# Shaping a nanobody against a DUF2203 family protein

The target is a bacterial protein of the DUF2203 family, possibly a single domain of it. Its binding site combines helices, strands and loops, with hydrophobic patches among charged residues. The binder is a 126-residue nanobody. All structures and binding effects here come from computation, and none is an experimental finding.

Target sequence: MNPGATGEATLARQRFHKLFSAEEANQLLPRLQILIRELQVQANALRERIRELARADERLRGLDLPEVLERYPELAPLAARMSELAAEIESTGGLLKDIDLGLVDFPFEIGETGDGEVEIGFLCWQYGEPNIVAWHPLGDGFAGRRPLPGASKVYLN

Starting nanobody: QVQLQESGGGLVQAGGSLRLSCAASGNTYNINAMGWYRQAPGKERELVASIISLGWTAYADSVKGRFTISRDNAKNTVYLQMNSLKPEDTAVYYCAAAEGFAKWLTFSEEKSYQYWGQGTQVTVSS

Predicted complex (target, then binder):
């Protein structure tokens, strides 16, 4: 038995506010589709505005975002809106993993280990997928996701 | 919890290049900001470059145009490409990481970082 693997699952459980069933996570997806889409729109708008300003002001390259906002306070509403959207996504208990790819993970109980400890993994969803069809173990990411048994993508036909 | 392992340091002549890598392992599921700091003998530790999952970067003025930070989110790995190296770049380079998306606005601030590597020595000879 690898004590480190058991310890990692226990620590992950202590750090998560909520563990999900696939059904619970799927119920959030209509809301999350809207939030992720809007977050992507705001992030792209902010990037475009910064690119436009950087054509005239080379010093923007390499500045962190607070320094850019200090120099161009008209960008602050976009940054504030992004913070609000990210906070709303995270308030569901989902973990926002990648804005551009639209990746959200949901902590869930895989099962118990051989010594009775709870094993934690992540239900894995990407913006645009109609429902959750995959998961990955703790320590893996989107590239290592595995099919969720009994799940298939459900599209309108 | 999160362990950071730097690699790629060493000795190089002025004008040369090095590429640093930092791999995060352990409970990395909520790491959103990663960066590089450096400390030369007798000096305070300073930002070199940082990056968030959104793709925004920050650089110290002294390295702009010479250093490039990049990130592989799938591998939880951050890279620092250091070109046109100068003797004043000689330092121990530390990888740092921060949990939570809330750090996205303060990702250039040292106090935002919870996890630190052991450091890798970069020495630039004249």
């Amino acid at each position: 038995m690898n004590p480190g693997a058991t310890g990692e699952a226990t620590l992950a459980r202590q750090r998560f506010h909520k563990l999900f069933s696939a059904e619970e996570a799927n119920q959030l997806l209509p809301r999350l589709q809207i939030l992720i889409r809007e977050l992507q729109v705001q992030a792209n708008a902010l990037r475009e505005r910064i690119r436009e300003l950087a054509r005239a002001d080379e010093r923007l390259r390499g500045l962190d975002l607070p320094e850019v906002l200090e120099r161009y306070p008209e960008l602050a509403p976009l940054a504030a809106r992004m913070s609000e959207l990210a906070a709303e996504i995270e308030s569901t208990g989902g973990l926002l993993k990648d804005i551009d790819l639209g990746l959200v993970d949901f902590p869930f109980e895989i099962g118990e280990t051989g010594d009775g400890e709870v094993e934690i993994g992540f239900l894995c969803w990407q913006y645009g997928e109609p429902n959750i069809v995959a998961w990955h173990p703790l320590g893996d990411g989107f590239a290592g996701r595995r099919p969720l048994p009994g799940a298939s993508k459900v599209y309108l036909n | 919890q999160v362990q950071l392992q730097e690699s790629g340091g060493g000795l190089v002549q002025a004008g040369g290049s090095l590429r640093l890598s930092c791999a995060a392992s352990g409970n990395t599921y909520n790491i959103n900001a990663m960066g590089w700091y450096r400390q030369a003998p007798g000096k305070e530790r300073e930002l070199v470059a940082s990056i968030i999952s959104l793709g925004w970067t920050a650089y110290a003025d002294s390295v702009k145009g010479r250093f490039t930070i990049s990130r592989d989110n799938a591998k939880n790995t951050v890279y620092l490409q250091m070109n046109s190296l100068k003797p004043e770049d000689t330092a121990v380079y530390y990888c740092a990481a921060a949990e939570g998306f809330a750090k996205w606005l303060t990702f250039s601030e040292e106090k935002s970082y919870q996890y630190w590597g052991q450091g890798t020595q970069v020495t630039v000879s004249s």

Numbering runs sequentially along each chain, rather than by an antibody scheme. At the start, the binder's Y29 (CDR1) lies against target F122 and L138. L54 and W56 (CDR2) meet the region around target R47. In CDR3, F101 and W104 cover largely hydrophobic surface, while E99 forms a salt bridge with target R15.

Every substitution is in the binder, and each candidate is built on and compared with the running best, initially the starting nanobody.

## E99→F + S108→E + Y115→F

What do these three CDR3 substitutions do?

Prediction: Binding is reduced, and no reliable pose emerges. Phenylalanine cannot keep E99's salt bridge to target R15, a plausible cost. However, Y115, which grazes R15, and S108, which has no steady partner, change too.

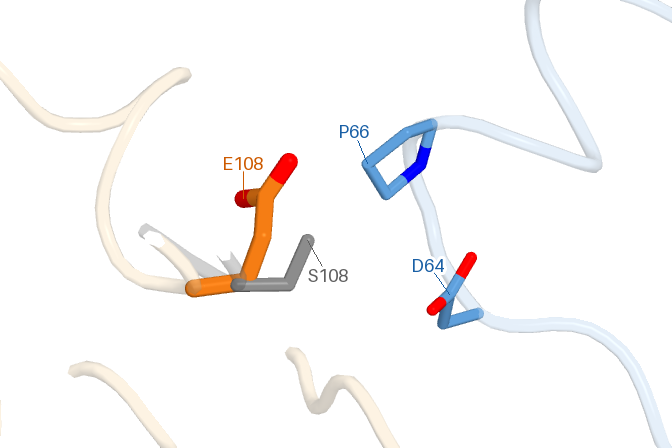
S108→E near target D64 and P66, with the old side chain gray, the new one orange and target residues blue. These views use one predicted model apiece and draw its polar contacts as dashes; some don't hold up in repeat predictions, and the text doesn't count them.

## L54→I

Can isoleucine stand in for leucine in CDR2?

Prediction: Binding is reduced. L54 rests on target I99, and its backbone hydrogen-bonds to target R47. The variant cannot be placed confidently, perhaps because branching nearer the backbone fits poorly here.

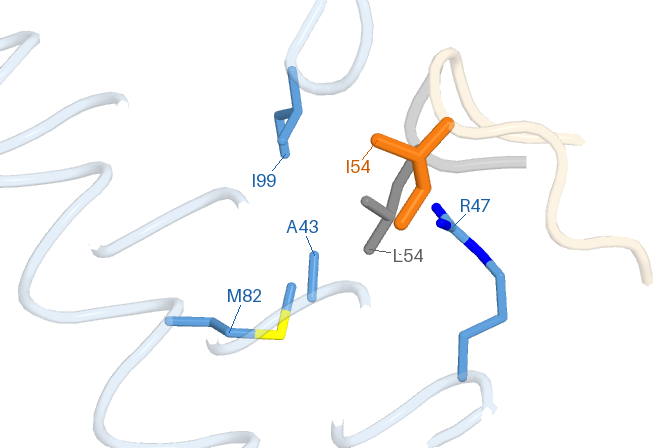
L54→I with target A43, R47, M82 and I99.

## N30→D + I52→L + F101→Y

How does a substitution in each CDR fare?

Prediction: The trio reduces binding and leaves the pose uncertain. Tyrosine adds a hydroxyl where F101 meets target A86, L96 and I99, which may be unwelcome on hydrophobic surface. N30 only brushes the target and I52 has no steady contact, but neither substitution can be cleared.

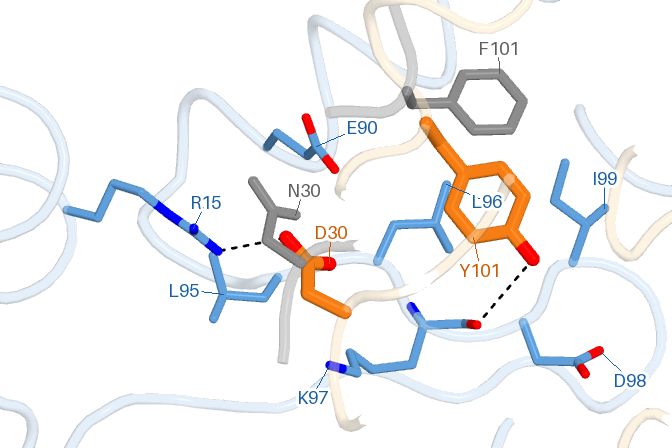
F101→Y and N30→D with target E90, L95, L96, K97 and I99.

## S108→T

Does one extra methyl group in CDR3 matter?

Prediction: It reduces binding, with no dependable pose. S108 has no lasting target contact, so the cause may lie in the loop's shape.

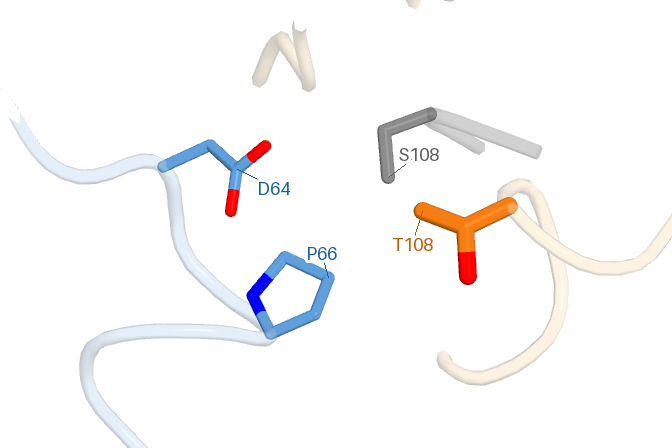
S108→T near target D64 and P66.

## N27→A + S53→E

What follows from trimming CDR1 and adding a charge to CDR2?

Prediction: Binding is reduced, and the placement is unresolved. N27 skims target E8, L11, R15 and L138, while S53 has no steady partner. These faint contacts do not explain the loss.

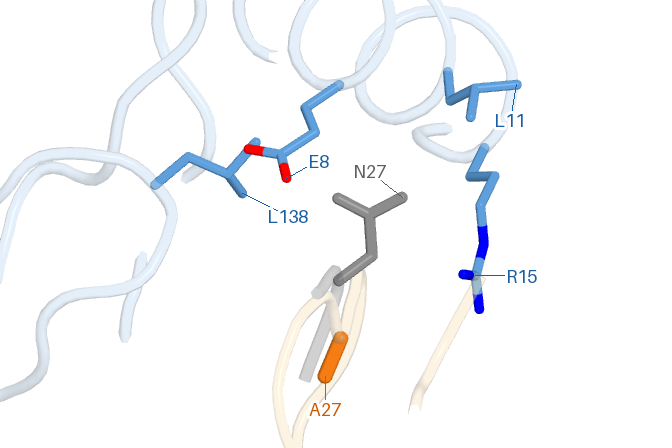
N27→A laid onto the earlier pose, with target E8, L11, R15 and L138.

## F101→L + S108→G + E109→I

How does CDR3 respond to this combination?

Prediction: The result is reduced binding, without a trustworthy pose. Leucine may cover target L96 and I99 less well than the ring of F101, though the changes at 108 and 109, both without steady contacts, cloud the cause.

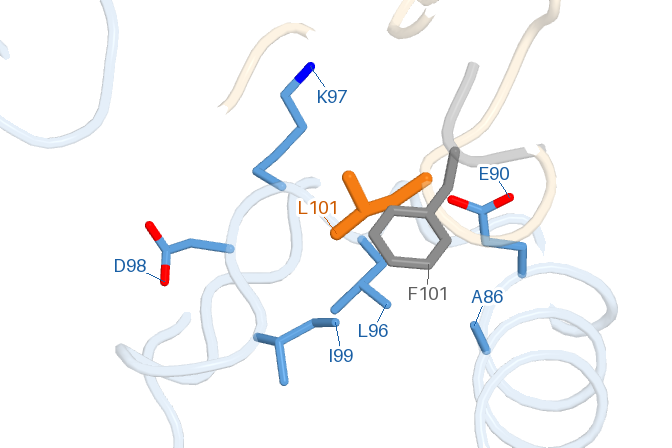
F101→L with target A86, L96 and I99.

## N27→Q

What does a longer amide do in CDR1?

Prediction: Binding is improved. Asparagine only grazes target R15, whereas glutamine lies against it and makes side-chain and backbone hydrogen bonds. The added reach probably helps. This candidate becomes the running best.

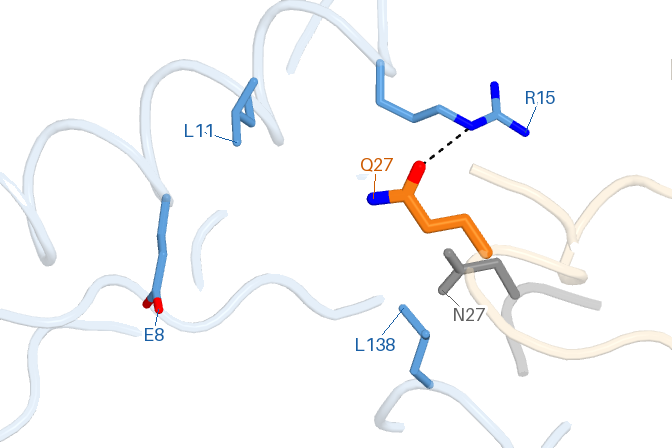
N27→Q with target E8, L11, R15 and L138.

## T28→I + S108→G + E109→K

What happens when residues at the margins of the interface change?

Prediction: Binding is greatly improved. S108 had only brushed target P66, none of the new residues makes steady contact, and Q27 even loses its hydrogen bonds to target R15. The contacts do not explain the gain, which may reflect loop shape or charge. All three substitutions are carried forward.

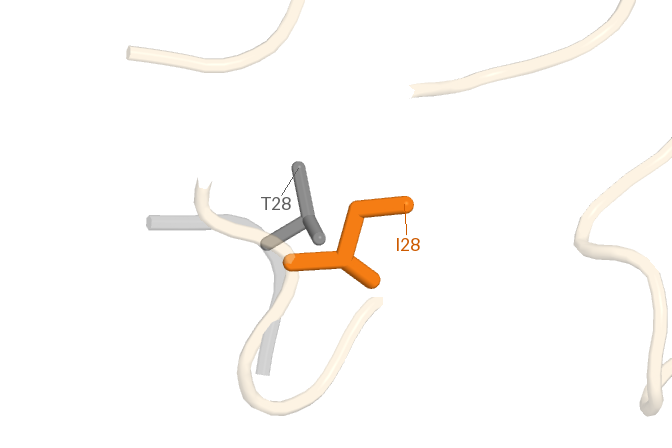
T28→I, with no target residue close enough to draw.

## Y29→N

Can a small amide replace the CDR1 tyrosine?

Prediction: Binding is sharply reduced, with no credible pose. Y29 lies against target R15, F16, F122 and L138, and its backbone hydrogen-bonds to target K97. Losing the ring's coverage seems costly in this background.

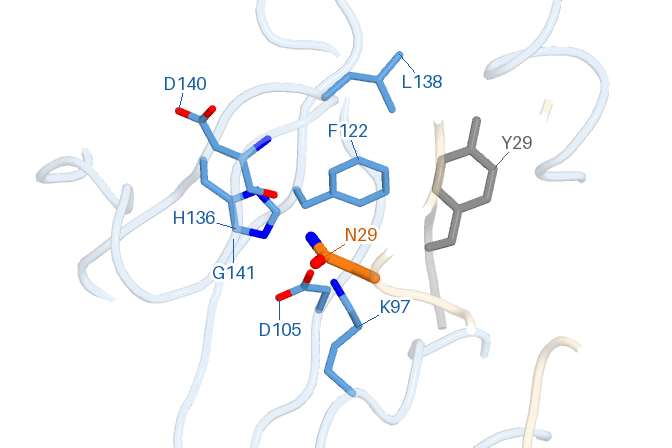
Y29→N laid onto the earlier pose, with target K97, D105, F122 and L138.

## Y29→R + L54→P

How do arginine in CDR1 and proline in CDR2 fare together?

Prediction: They reduce binding greatly. R29 hydrogen-bonds to the backbone of target R15, but brings like charges together and gives up tyrosine's contacts with target F122 and L138. P54 keeps target I99 and adds contacts with A43 and R47. Elsewhere, the binder loses its salt bridge to target E67 and a hydrogen bond to E90. Repulsion may contribute, but neither substitution is isolated.

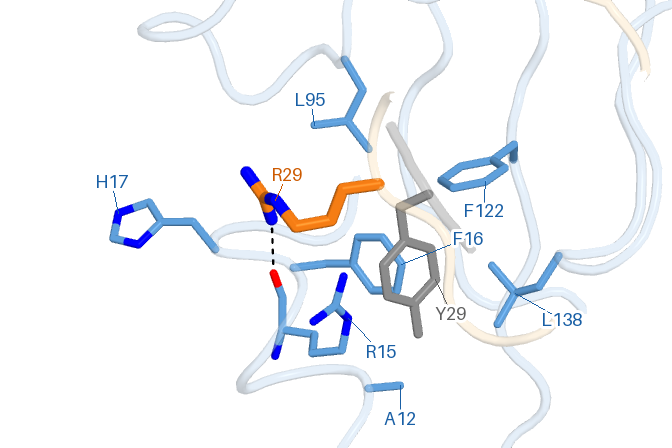
Y29→R with target R15, F16, L95, F122 and L138.

## A58→V + A102→L

What comes of enlarging alanines in CDR2 and CDR3?

Prediction: Binding is much reduced. A102 sits against target A86 and A87, with its backbone hydrogen-bonded to target E90. Leucine loses these contacts and meets target S83 instead, suggesting too little room. Position 58 also shifts from target P66 to D64, and the binder's Y29 loses its bond to target K97.

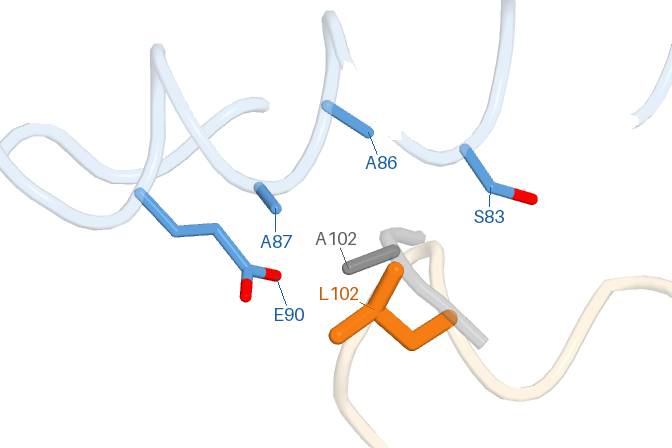
A102→L with target S83, A86, A87 and E90.

## Y29→V + F101→Y + F107→T

What if three aromatic residues change at once?

Prediction: A large reduction in binding follows, and the pose is uncertain. Valine and threonine remove rings that cover target F122 and L65 respectively, while Y101 adds a hydroxyl near target L96 and I99. Any of these could contribute.

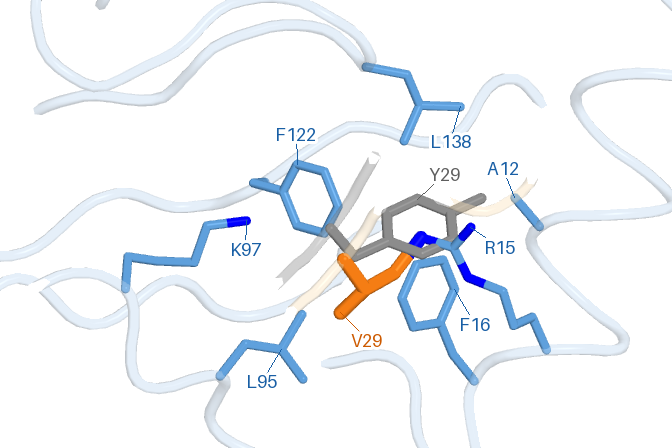
Y29→V with target R15, F16, F122 and L138.

## G108→S

What does restoring serine at 108 do?

Prediction: Binding is strongly reduced. Glycine has no steady contact and serine merely brushes target D64, yet the binder's A102 loses its hydrogen bond to target E90, and W104 stops resting on target S83. Glycine's backbone freedom may help seat CDR3, which would also fit threonine's poor showing here.

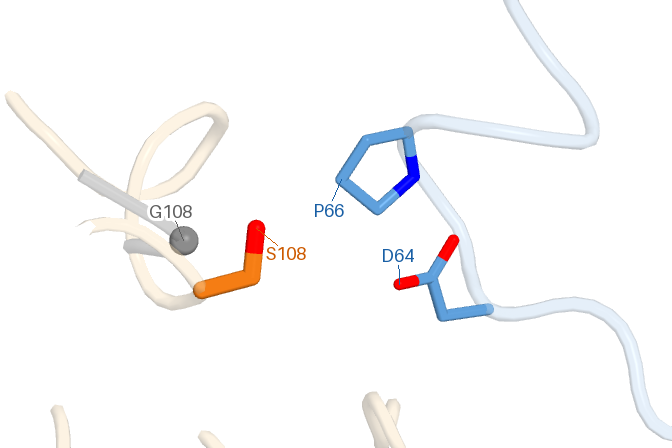
G108→S near target D64 and P66.

## Q27→N + I28→T + F101→Y

How do two CDR1 reversions combine with tyrosine at 101?

Prediction: Binding is markedly reduced, with no settled pose. Q27 touches the target only lightly and I28 has no steady contact, whereas F101 engages target E90, L96, K97 and I99. Every Y101 candidate loses ground, but always alongside other substitutions.

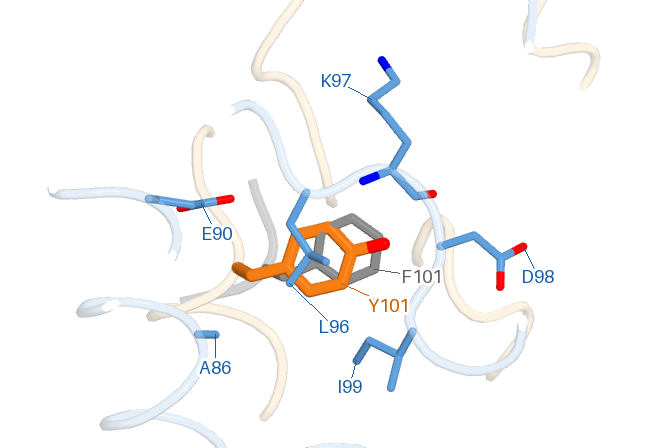
F101→Y with target A86, E90, L96, K97 and I99.

## A58→I

Is there room for a larger side chain at 58?

Prediction: Binding is essentially unchanged. Isoleucine rests on target P66 just as alanine does, and the running best keeps alanine. This tolerance hints that A102→L was the greater problem in the earlier pair.

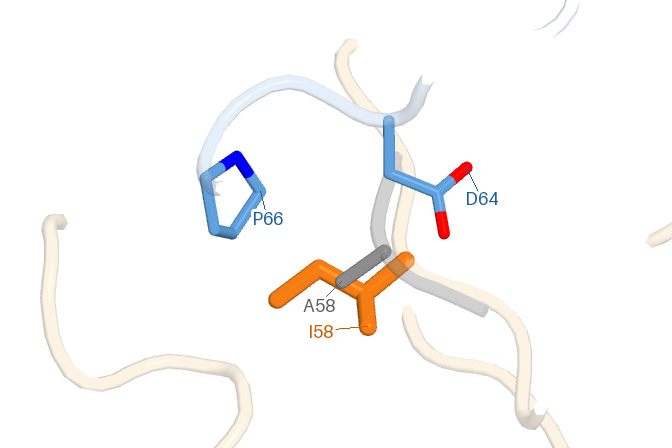
A58→I with target D64 and P66.

## Y29→N + Y59→S

What happens when asparagine at 29 is paired with serine in CDR2?

Prediction: Binding is improved. N29 keeps target F122 and trades tyrosine's other contacts for target L95 and a hydrogen bond to target D105. The binder's Q27 settles against target R15 and F16, where the ring had been. S59 retains the backbone hydrogen bond to target D64, which now also forms a salt bridge with binder K64.

Since Y29→N alone fares so badly, Y59→S makes the difference in this background, perhaps by letting the nanobody sit differently. Both are carried forward.

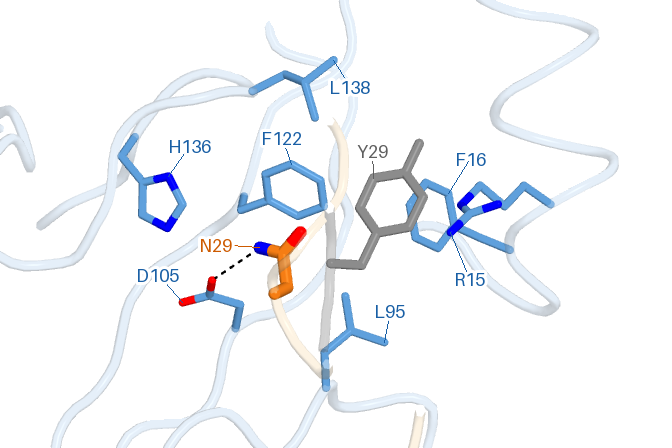
Y29→N with target R15, F16, L95, D105 and F122.

## S59→A + G100→S

What is the effect of removing a hydroxyl in CDR2 and adding one in CDR3?

Prediction: Binding is heavily reduced, and no firm pose is found. Alanine could in principle keep S59's backbone bond to target D64. G100 only grazes target E90, but serine might constrain the loop. The cause remains open.

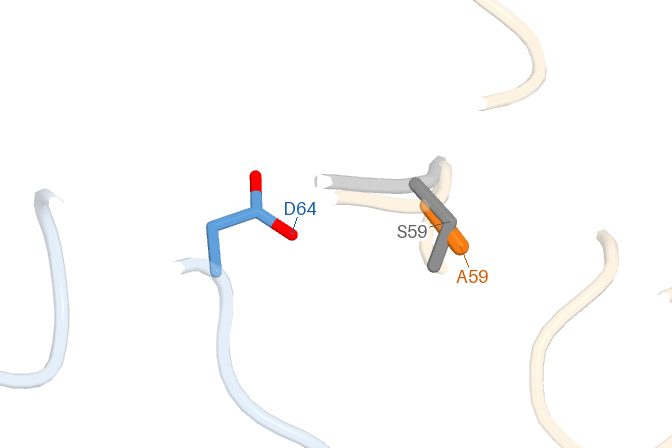
S59→A laid onto the earlier pose, with target D64.

## What does this target want from a binder?

The overall best carries N27→Q + T28→I + Y29→N + Y59→S + S108→G + E109→K. Its predicted binding is greatly improved over the start, with a confidently modelled interface.

Final nanobody: QVQLQESGGGLVQAGGSLRLSCAASGQINNINAMGWYRQAPGKERELVASIISLGWTASADSVKGRFTISRDNAKNTVYLQMNSLKPEDTAVYYCAAAEGFAKWLTFGKEKSYQYWGQGTQVTVSS

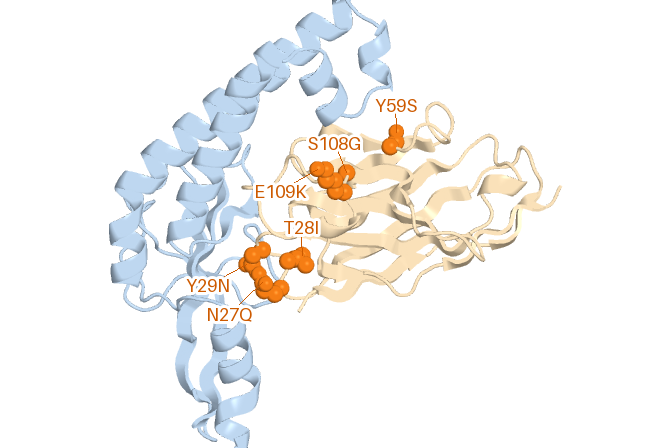
The final complex, with the target pale blue, the binder pale orange and side chains that differ from the start as orange spheres.

The predictions favor a hydrophobic center. The binder's W56 and W104 cover target L46, L65 and M82, F107 meets target L65 and P66, and L54 and F101 lie on target I99. Neither tryptophan was varied, so their importance is inferred from contacts.

Around this center, the predictions favor polar partners: binder Q27 and E99 for target R15, and binder K64 for target D64. N29 reaches target D105, but is favored only together with S59. CDR3 does best with glycine at 108 and appears to prefer a small residue at 102, while position 58 tolerates isoleucine.

The predictions disfavor isoleucine at 54 and serine or threonine at 108. Less certainly, because these came in combinations, they disfavor replacing F101, enlarging G100 or A102, removing E99's charge, and placing arginine beside target R15.